# Side-chain swaps in a nanobody against an Imm32 family protein

The starting design is a 112-residue nanobody modelled against strands and loops of an Imm32 family immunity protein from Micromonosporaceae, possibly just one domain of it. All structures and outcomes here are predicted by computer; none has been measured.

Target: MDELRHCRLSVDNGELQLAGPPSALRALSQYLRRPAETWNVAITNGSVSQEVSSGPLLVSLRGVTTLHFSGGRQFLDIVWDALDGVAEQAMTADDRSINRHQHIEYFPGDEYRSPDSVPLVIVADWPE

Starting nanobody: EVQLVESGGGLVQAGGSLRLSCVASGITIGRNLLAWYRQPPGNERDWVATIFRDLTLYADSVKGRFTVSRDNAKNTLYLQMNSLEPEDTATYYCWDFNTEIWGQGTLVTVSS

Predicted structure:
Amino acid sequence: MDELRHCRLSVDNGELQLAGPPSALRALSQYLRRPAETWNVAITNGSVSQEVSSGPLLVSLRGVTTLHFSGGRQFLDIVWDALDGVAEQAMTADDRSINRHQHIEYFPGDEYRSPDSVPLVIVADWPE
Amino acid sequence: EVQLVESGGGLVQAGGSLRLSCVASGITIGRNLLAWYRQPPGNERDWVATIFRDLTLYADSVKGRFTVSRDNAKNTLYLQMNSLEPEDTATYYCWDFNTEIWGQGTLVTVSS
């Protein structure tokens, strides 16, 4: 819970970003992977919510600052793996001044992501 | 530096319509996440609508009656309010996510 407050929601140059230090991104991934139908957790400047369903991954905004993930678990894995992967890239990088990131967005013909998704960038950074 | 200025409020009868404007300076409306809030007399501010890129979202209480939009050339955010009810009486504010700046508000009074 305290670690999750180092995750941040922001908008940079028209792009929605979920950012944080590697340990915070991994903590969020572990939290979201827990066996439950619905999750809602506060982060800096907003919240993250998740709902297990049967469809492809839908990344959406709810209210003003709630980043919402829904879909079947095999598709939600896209988000969980991205959080872990970006965190791992940042932890193993030889230059900590370079932020690591991964885009989660729909491409035509994509079976895994809903075309209704808002594009998202996951960013690992070292703010301290 | 960054300012949001709301206008278009006033007195309207139930069932009527009103369009609110929020003129921005110091930020670019078209690329930012912006919201309308309202504060009924004696109550806290409530979320009304959000706009971000092509996405628009609405509180359940206003869905189907209110429409948020923007004009990038005028750097202006709009709230079109139709089928107004007395419960819509409030001071309406626009808000920018990145700067956390509020406008001064514009009062809407809906009489029965």
């Amino acid at each position: 819970m305290d670690e999750l407050r180092h995750c941040r929601l922001s908008v940079d140059n028209g792009e929605l970003q979920l950012a944080g230090p590697p340990s915070a991104l991994r903590a969020l991934s572990q939290y979201l992977r827990r066996p439950a139908e619905t999750w809602n957790v506060a982060i800096t400047n907003g919240s993250v919510s998740q709902e297990v369903s049967s469809g492809p991954l839908l990344v959406s905004l709810r209210g003003v600052t709630t980043l919402h993930f829904s879909g079947g678990r095999q598709f939600l894995d896209i988000v969980w793996d991205a959080l872990d992967g970006v965190a791992e890239q940042a932890m193993t990088a030889d230059d900590r001044s370079i932020n690591r990131h991964q885009h989660i967005e729909y491409f035509p013909g994509d079976e895994y992501r809903s075309p209704d998704s808002v594009p998202l960038v996951i960013v690992a950074d070292w703010p301290e | 530096e960054v300012q949001l200025v709301e206008s278009g409020g006033g007195l309207v009868q139930a069932g009527g319509s009103l369009r609110l404007s929020c003129v921005a300076s110091g930020i670019t409306i078209g690329r930012n996440l912006l919201a309308w809030y309202r504060q009924p007399p004696g109550n806290e501010r409530d979320w009304v609508a959000t706009i971000f890129r092509d996405l628009t979202l609405y509180a359940d209480s206003v869905k189907g009656r209110f429409t948020v939009s923007r004009d990038n050339a005028k750097n202006t955010l709009y709230l079109q309010m139709n089928s107004l009810e007395p419960e819509d009486t409030a001071t309406y504010y626009c808000w920018d996510f990145n700067t956390e700046i509020w406008g001064q508000g514009t009062l809407v009074t809906v009489s029965s």

Numbering is sequential along each chain and follows no antibody scheme. The nanobody's CDR1 and CDR2 meet the target around Val11, Asn13 and Gly14, and CDR2 also reaches target Leu61 to Gly63. Framework Tyr37 and Trp47, with Ala35 and Trp95, surround target Val64, while Phe97 in CDR3 lies across target Leu9 to Val11.

Each step changes the template, the best design so far, and is compared with it. Swaps arrive in groups, so their individual effects can only be inferred.

## 1. Positions 31 and 97

The first swaps are p.Arg31Lys and p.Phe97Pro. Arg31 hydrogen-bonds to target Asn13 and touches Gly14; Phe97 covers target Leu9, Ser10, Val11, Asn45 and Thr65. The variant scores far below the template, with no reliable binding pose. Proline removes a broad ring and restricts the backbone, making it the likelier cause.

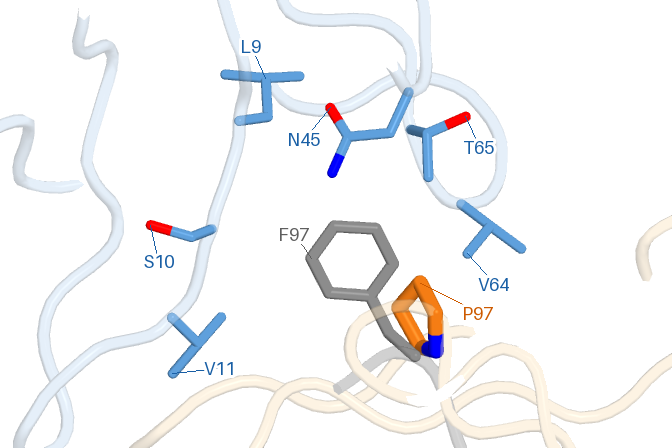
The p.Phe97Pro swap near target Leu9, Val11 and Thr65, with the old side chain gray, the new one orange and target residues blue. The close-ups each come from a single predicted structure, whose polar contacts are dashed; some don't hold up in repeat predictions, and the text doesn't count them.

## 2. Positions 31, 52 and 97

Here p.Arg31Leu, p.Phe52Met and p.Phe97Tyr alter the same two contacts, plus the ring resting on target Val11, Gly14 and Leu16. Predicted binding is sharply reduced, and the nanobody cannot be placed with confidence. Leucine's side chain cannot hydrogen-bond, methionine lacks a ring and tyrosine adds a hydroxyl; any could contribute.

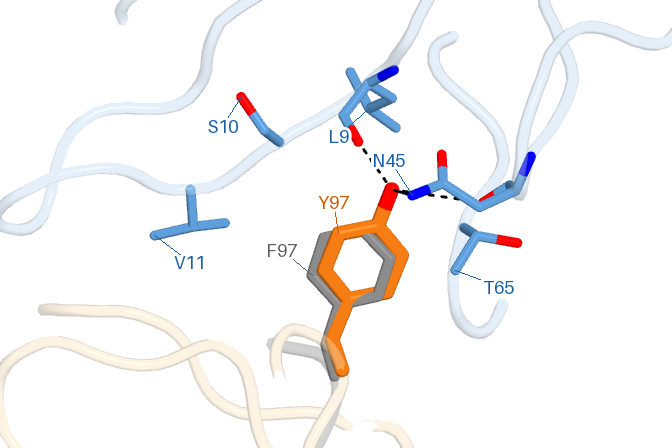
The p.Phe97Tyr swap beside target Leu9, Ser10 and Val11.

## 3. Positions 31 and 57

Now p.Arg31Lys, at the contact with target Asn13, accompanies p.Leu57Asp, which replaces a leucine lying against target Leu61 and Arg62. The pair is predicted to be advantageous and becomes the template. Lys31 keeps one hydrogen bond to Asn13, Asp57 gains one to the target's Gly63 backbone, and binder Leu55 shifts from target Leu61 to Val118. The new bond may explain the gain. Lysine's acceptability here also points to proline in step 1.

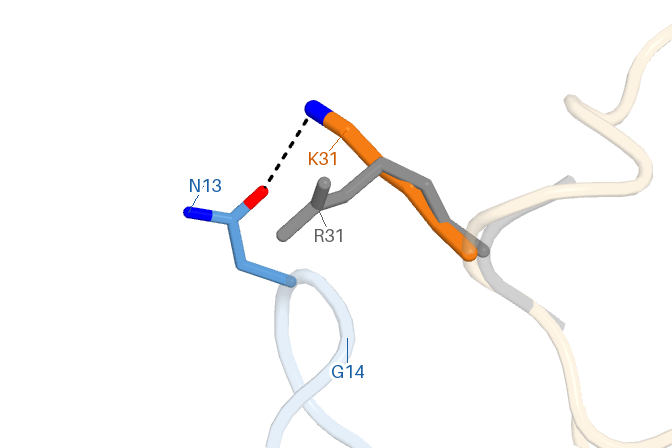
The p.Arg31Lys swap beside target Asn13 and Gly14.

## 4. Positions 55 and 98

With p.Leu55Gln and p.Asn98Glu, the outgoing residues are a leucine touching target Val118 and an asparagine bonded to the target's Val11 backbone. This design ranks better, so both swaps carry forward. Gln55 touches target Ser60 and Val118 and hydrogen-bonds to the backbones of Leu61 and Asp116. Glu98 only grazes Val11, suggesting that the glutamine's amide supplies the benefit.

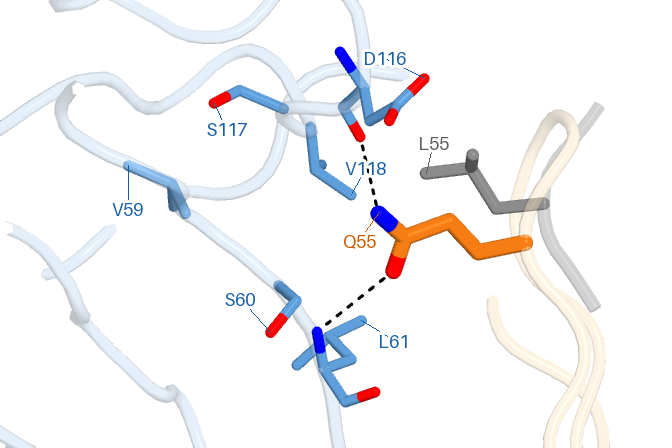
The p.Leu55Gln swap among target Ser60, Leu61, Asp116 and Val118.

## 5. Positions 33 and 53

Next come p.Leu33Phe and p.Arg53Met. Leu33 now rests on target Leu61, while Arg53 bonds to the target's Gly14 backbone and touches Pro119. The combination is predicted to be very damaging and yields no dependable pose. Phenylalanine may be too bulky, and methionine cannot reproduce arginine's hydrogen bond.

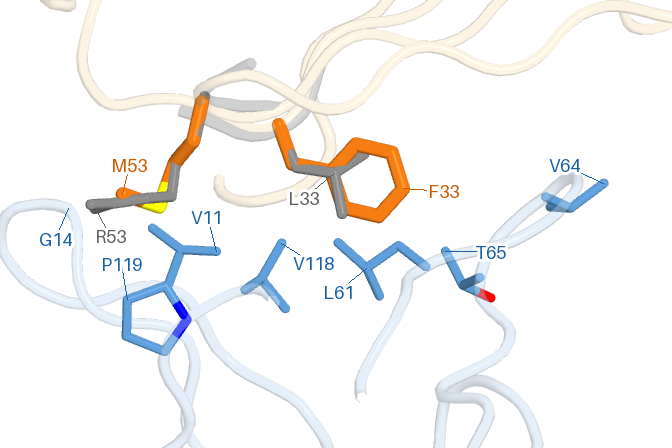
The p.Leu33Phe and p.Arg53Met swaps near target Gly14, Leu61 and Pro119.

## 6. Positions 52 and 57

The swap p.Phe52Tyr changes the ring against target Val11, Leu16, Leu61 and Val118, and p.Asp57Arg replaces a hydrogen-bond partner of target Gly63. The result ranks far worse, without a trustworthy pose. A hydroxyl may suit that hydrophobic patch poorly, and arginine brings positive charge near target Arg62.

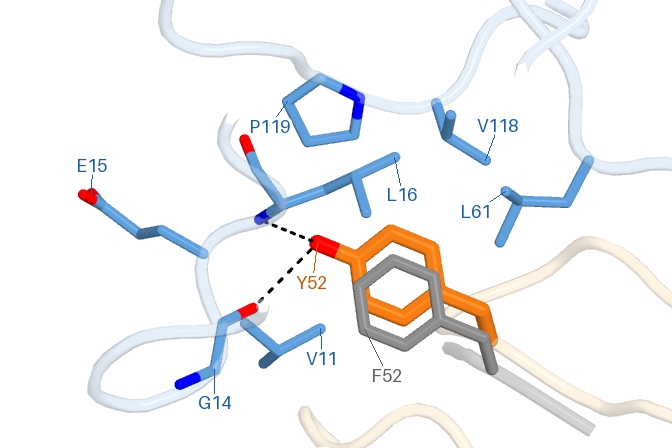
The p.Phe52Tyr swap among target Val11, Leu16, Leu61 and Val118.

## 7. Positions 33 and 50

This step pairs p.Leu33Ile, at the contact with target Leu61, and p.Thr50Trp, where threonine bonds to the target's Gly63 backbone. It scores well below the template. Ile33 adds target Val11, and Trp50 touches target Leu61 and Val64, bonding to the Leu61 backbone instead. Binder Phe52 loses Leu61, so the large ring may displace its neighbours, though the mix of gains and losses leaves the cause uncertain.

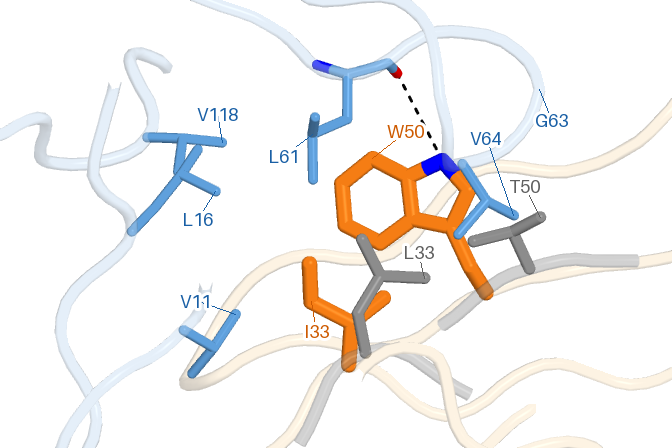
The p.Leu33Ile and p.Thr50Trp swaps near target Val11, Leu61 and Val64.

## 8. Positions 32, 54 and 55

Two swaps, p.Asn32Ser and p.Asp54Ser, replace residues without persistent target contact. A third, p.Gln55Asn, shortens the amide bonded to target Leu61 and Asp116. The variant is predicted to bind more tightly, and all three enter the template. Asn55 keeps the Leu61 bond and lies against Leu61 and Val118, while binder Leu33 regains target Val11. The fit may be snugger, although the serines, still away from the target, could help by shaping the loops.

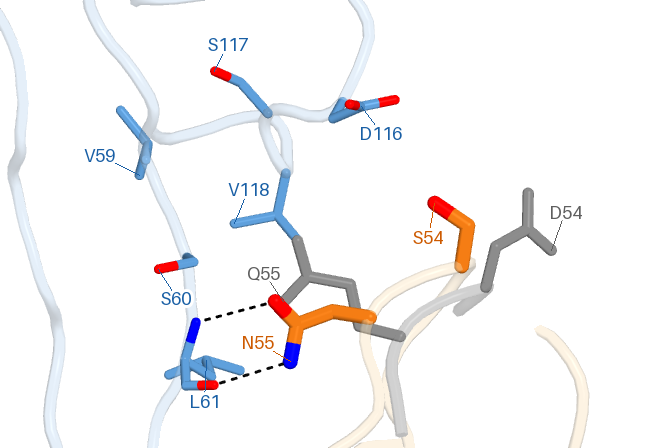
The p.Gln55Asn and p.Asp54Ser swaps with target Leu61, Asp116 and Val118.

## 9. Positions 53 and 55

The swaps p.Arg53Gln and p.Asn55Tyr replace residues bonded to the backbones of target Gly14 and Leu61, respectively. Predicted binding is reduced. Gln53 preserves its bond, whereas Tyr55 merely leans on Leu61, losing both the bond and target Val118. Tyrosine is therefore the stronger suspect.

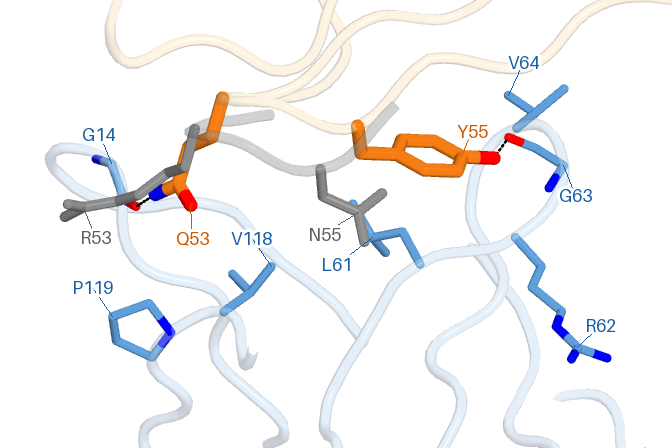
The p.Asn55Tyr and p.Arg53Gln swaps near target Gly14, Leu61 and Val118.

## 10. Positions 53 and 57

Here p.Arg53Ile and p.Asp57Asn change residues bonded to target Gly14 and Gly63. Predicted binding is essentially unchanged, and the template stays. Ile53 rests on Gly14, whose backbone now bonds to that of binder Lys31. Asn57 bonds to the target's Leu61 backbone and touches Arg62. These replacements may offset the losses, and neither original charge appears essential.

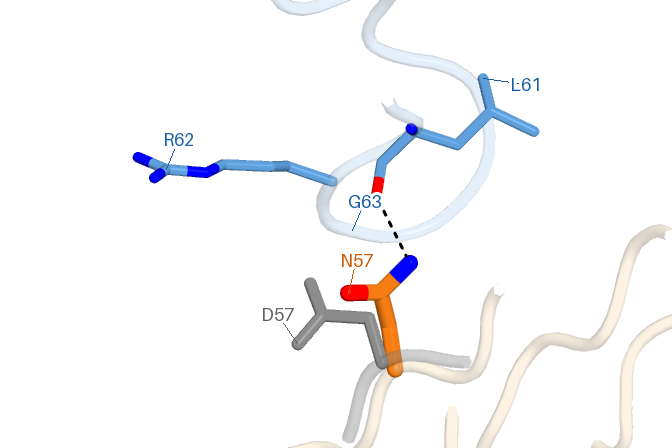
The p.Asp57Asn swap beside target Leu61, Arg62 and Gly63.

## 11. Positions 33 and 52

Both p.Leu33His and p.Phe52Ile alter residues touching target Val11 and Leu61; Phe52 also reaches Gly14, Leu16 and Val118. The design ranks much worse. His33 adds a bond to the target's Val64 backbone, and Ile52 retains every partner except Gly14. Those contacts hardly explain the drop, but burying a polar histidine or losing the flat ring could be costly.

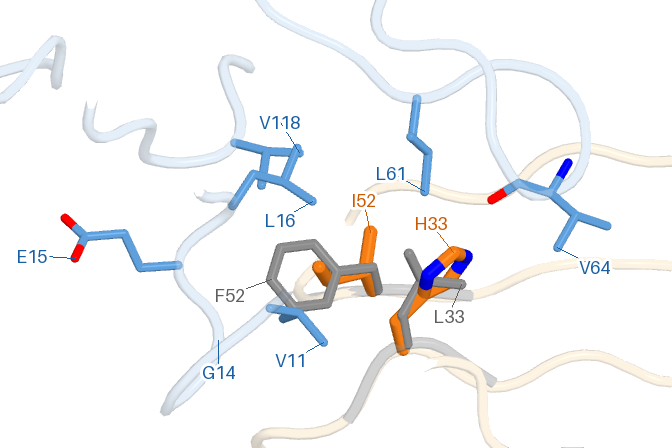
The p.Phe52Ile and p.Leu33His swaps among target Val11, Leu16, Leu61 and Val64.

## 12. Positions 31 and 97

With p.Lys31Ser and p.Phe97Leu, smaller residues replace the partner of target Asn13 and the ring spanning target Leu9 to Val11, Asn45 and Thr65. The variant is predicted to bind far more weakly. Ser31 only brushes target Val11 and Gly14, and Leu97 keeps just Ser10. Both probably lack the necessary reach.

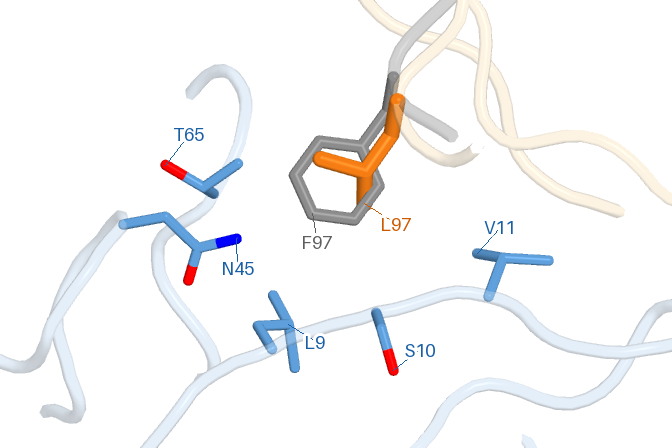
The p.Phe97Leu swap near target Leu9, Ser10 and Val11.

## 13. Positions 52, 55 and 57

The trio p.Phe52Asn, p.Asn55Asp and p.Asp57Pro changes the ring on the target's hydrophobic patch and the residues bonded to target Leu61 and Gly63. It scores far below the template, and no convincing pose emerges. Lost hydrophobic cover, lost hydrogen bonds and a constrained backbone are all plausible causes.

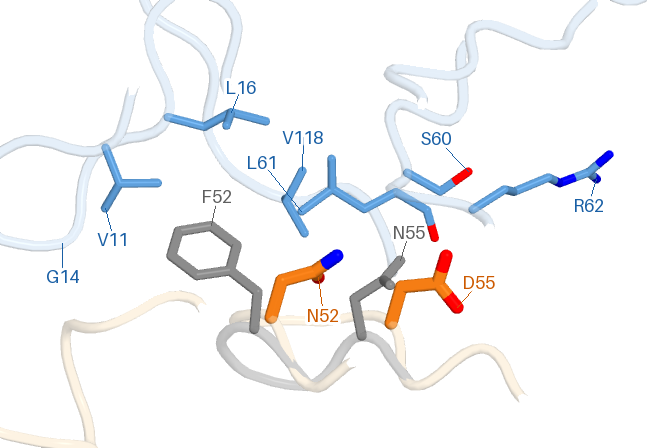
The p.Phe52Asn and p.Asn55Asp swaps, overlaid on the template's pose, near target Val11, Leu16, Leu61 and Val118.

## 14. Positions 50 and 57

The swaps p.Thr50Leu and p.Asp57Glu replace both residues bonded to the target's Gly63 backbone. The result ranks worse. Leu50 sits against target Leu61 and Val64, Glu57 scarcely reaches Leu61, and binder Asn55 loses its hold on Leu61. Added hydrophobic contact apparently cannot repay the missing bonds.

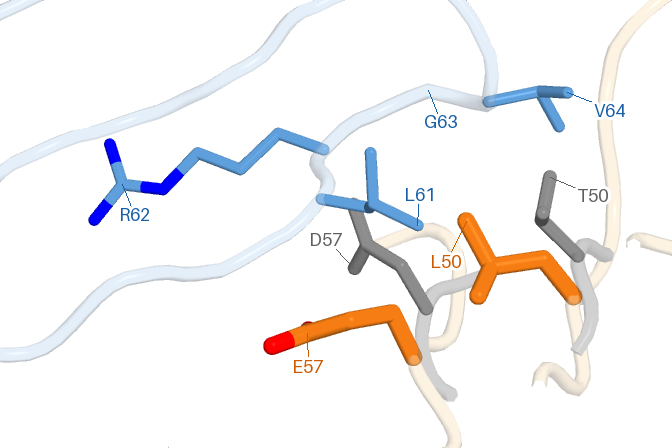
The p.Thr50Leu and p.Asp57Glu swaps along target Leu61 to Val64.

## 15. Positions 50, 53 and 98

Here p.Thr50Ile and p.Arg53Ser replace partners of target Gly63 and Gly14, while p.Glu98Phe removes a negative charge near target Asp12. Predicted binding is greatly reduced. Ile50 touches target Gly63 and Val64 without bonding, Ser53 loses steady contact, and Phe98 just skims target Val11. Any relief of charge repulsion seems outweighed by the lost hydrogen bonds.

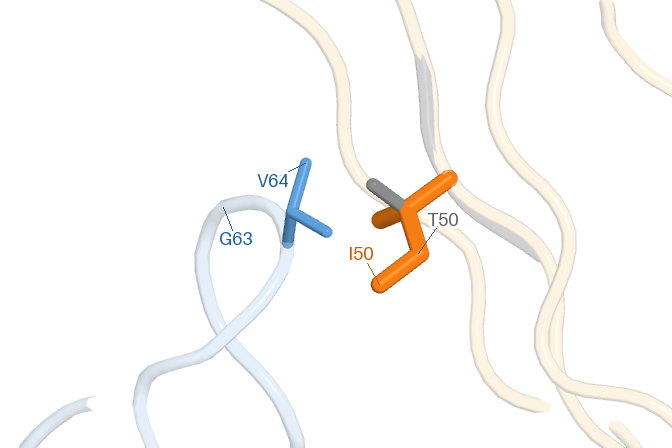
The p.Thr50Ile swap beside target Gly63 and Val64.

## 16. Positions 33 and 97

This step combines p.Leu33His, at the contact with target Val11 and Leu61, and p.Phe97Met, at the ring across target Leu9 to Val11. The pair is predicted to be strongly damaging. His33 again bonds to target Val64 but loses Leu61, and Met97 gives up target Val11 and Asn45. Poorer hydrophobic cover at both positions is a likely reason.

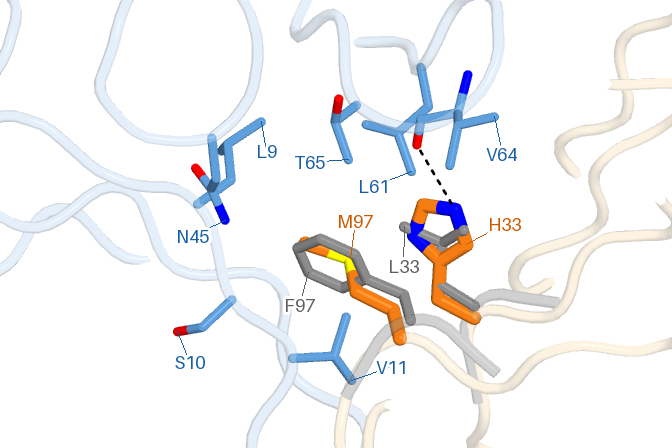
The p.Phe97Met and p.Leu33His swaps near target Val11, Asn45, Leu61 and Val64.

## What the predictions favor

The best design comes from step 8 and scores far above the start, with moderate confidence in its predicted interface. It carries p.Arg31Lys, p.Asn32Ser, p.Asp54Ser, p.Leu55Asn, p.Leu57Asp and p.Asn98Glu.

Final nanobody: EVQLVESGGGLVQAGGSLRLSCVASGITIGKSLLAWYRQPPGNERDWVATIFRSNTDYADSVKGRFTVSRDNAKNTLYLQMNSLEPEDTATYYCWDFETEIWGQGTLVTVSS

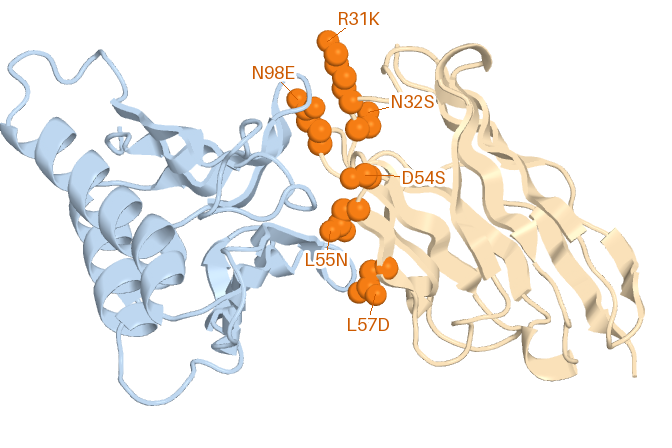
The final complex, with the target pale blue, the nanobody pale orange and side chains that differ from the start as orange spheres.

The predictions favor a hydrophobic core of binder Leu33, Phe52 and Phe97 over target Val11 and its surroundings. Every variant changing one of these ranks far worse, though always alongside other swaps. Binder Trp47 and Trp95, never varied, cover target Val64.

Around that core, the predictions favor compact polar side chains that bond to the target's backbone at Leu61 and Gly63: binder Thr50, Asn55 and Asp57, with Asn57 apparently tolerated. A long hydrogen-bond donor at binder position 31 suits target Asn13. Position 53 seems more flexible, and Glu98, close to target Asp12, has no demonstrated benefit. The changes to avoid are replacing either phenylalanine, putting histidine at 33, and trading the backbone hydrogen bonds at 50 or 55 for hydrophobic bulk.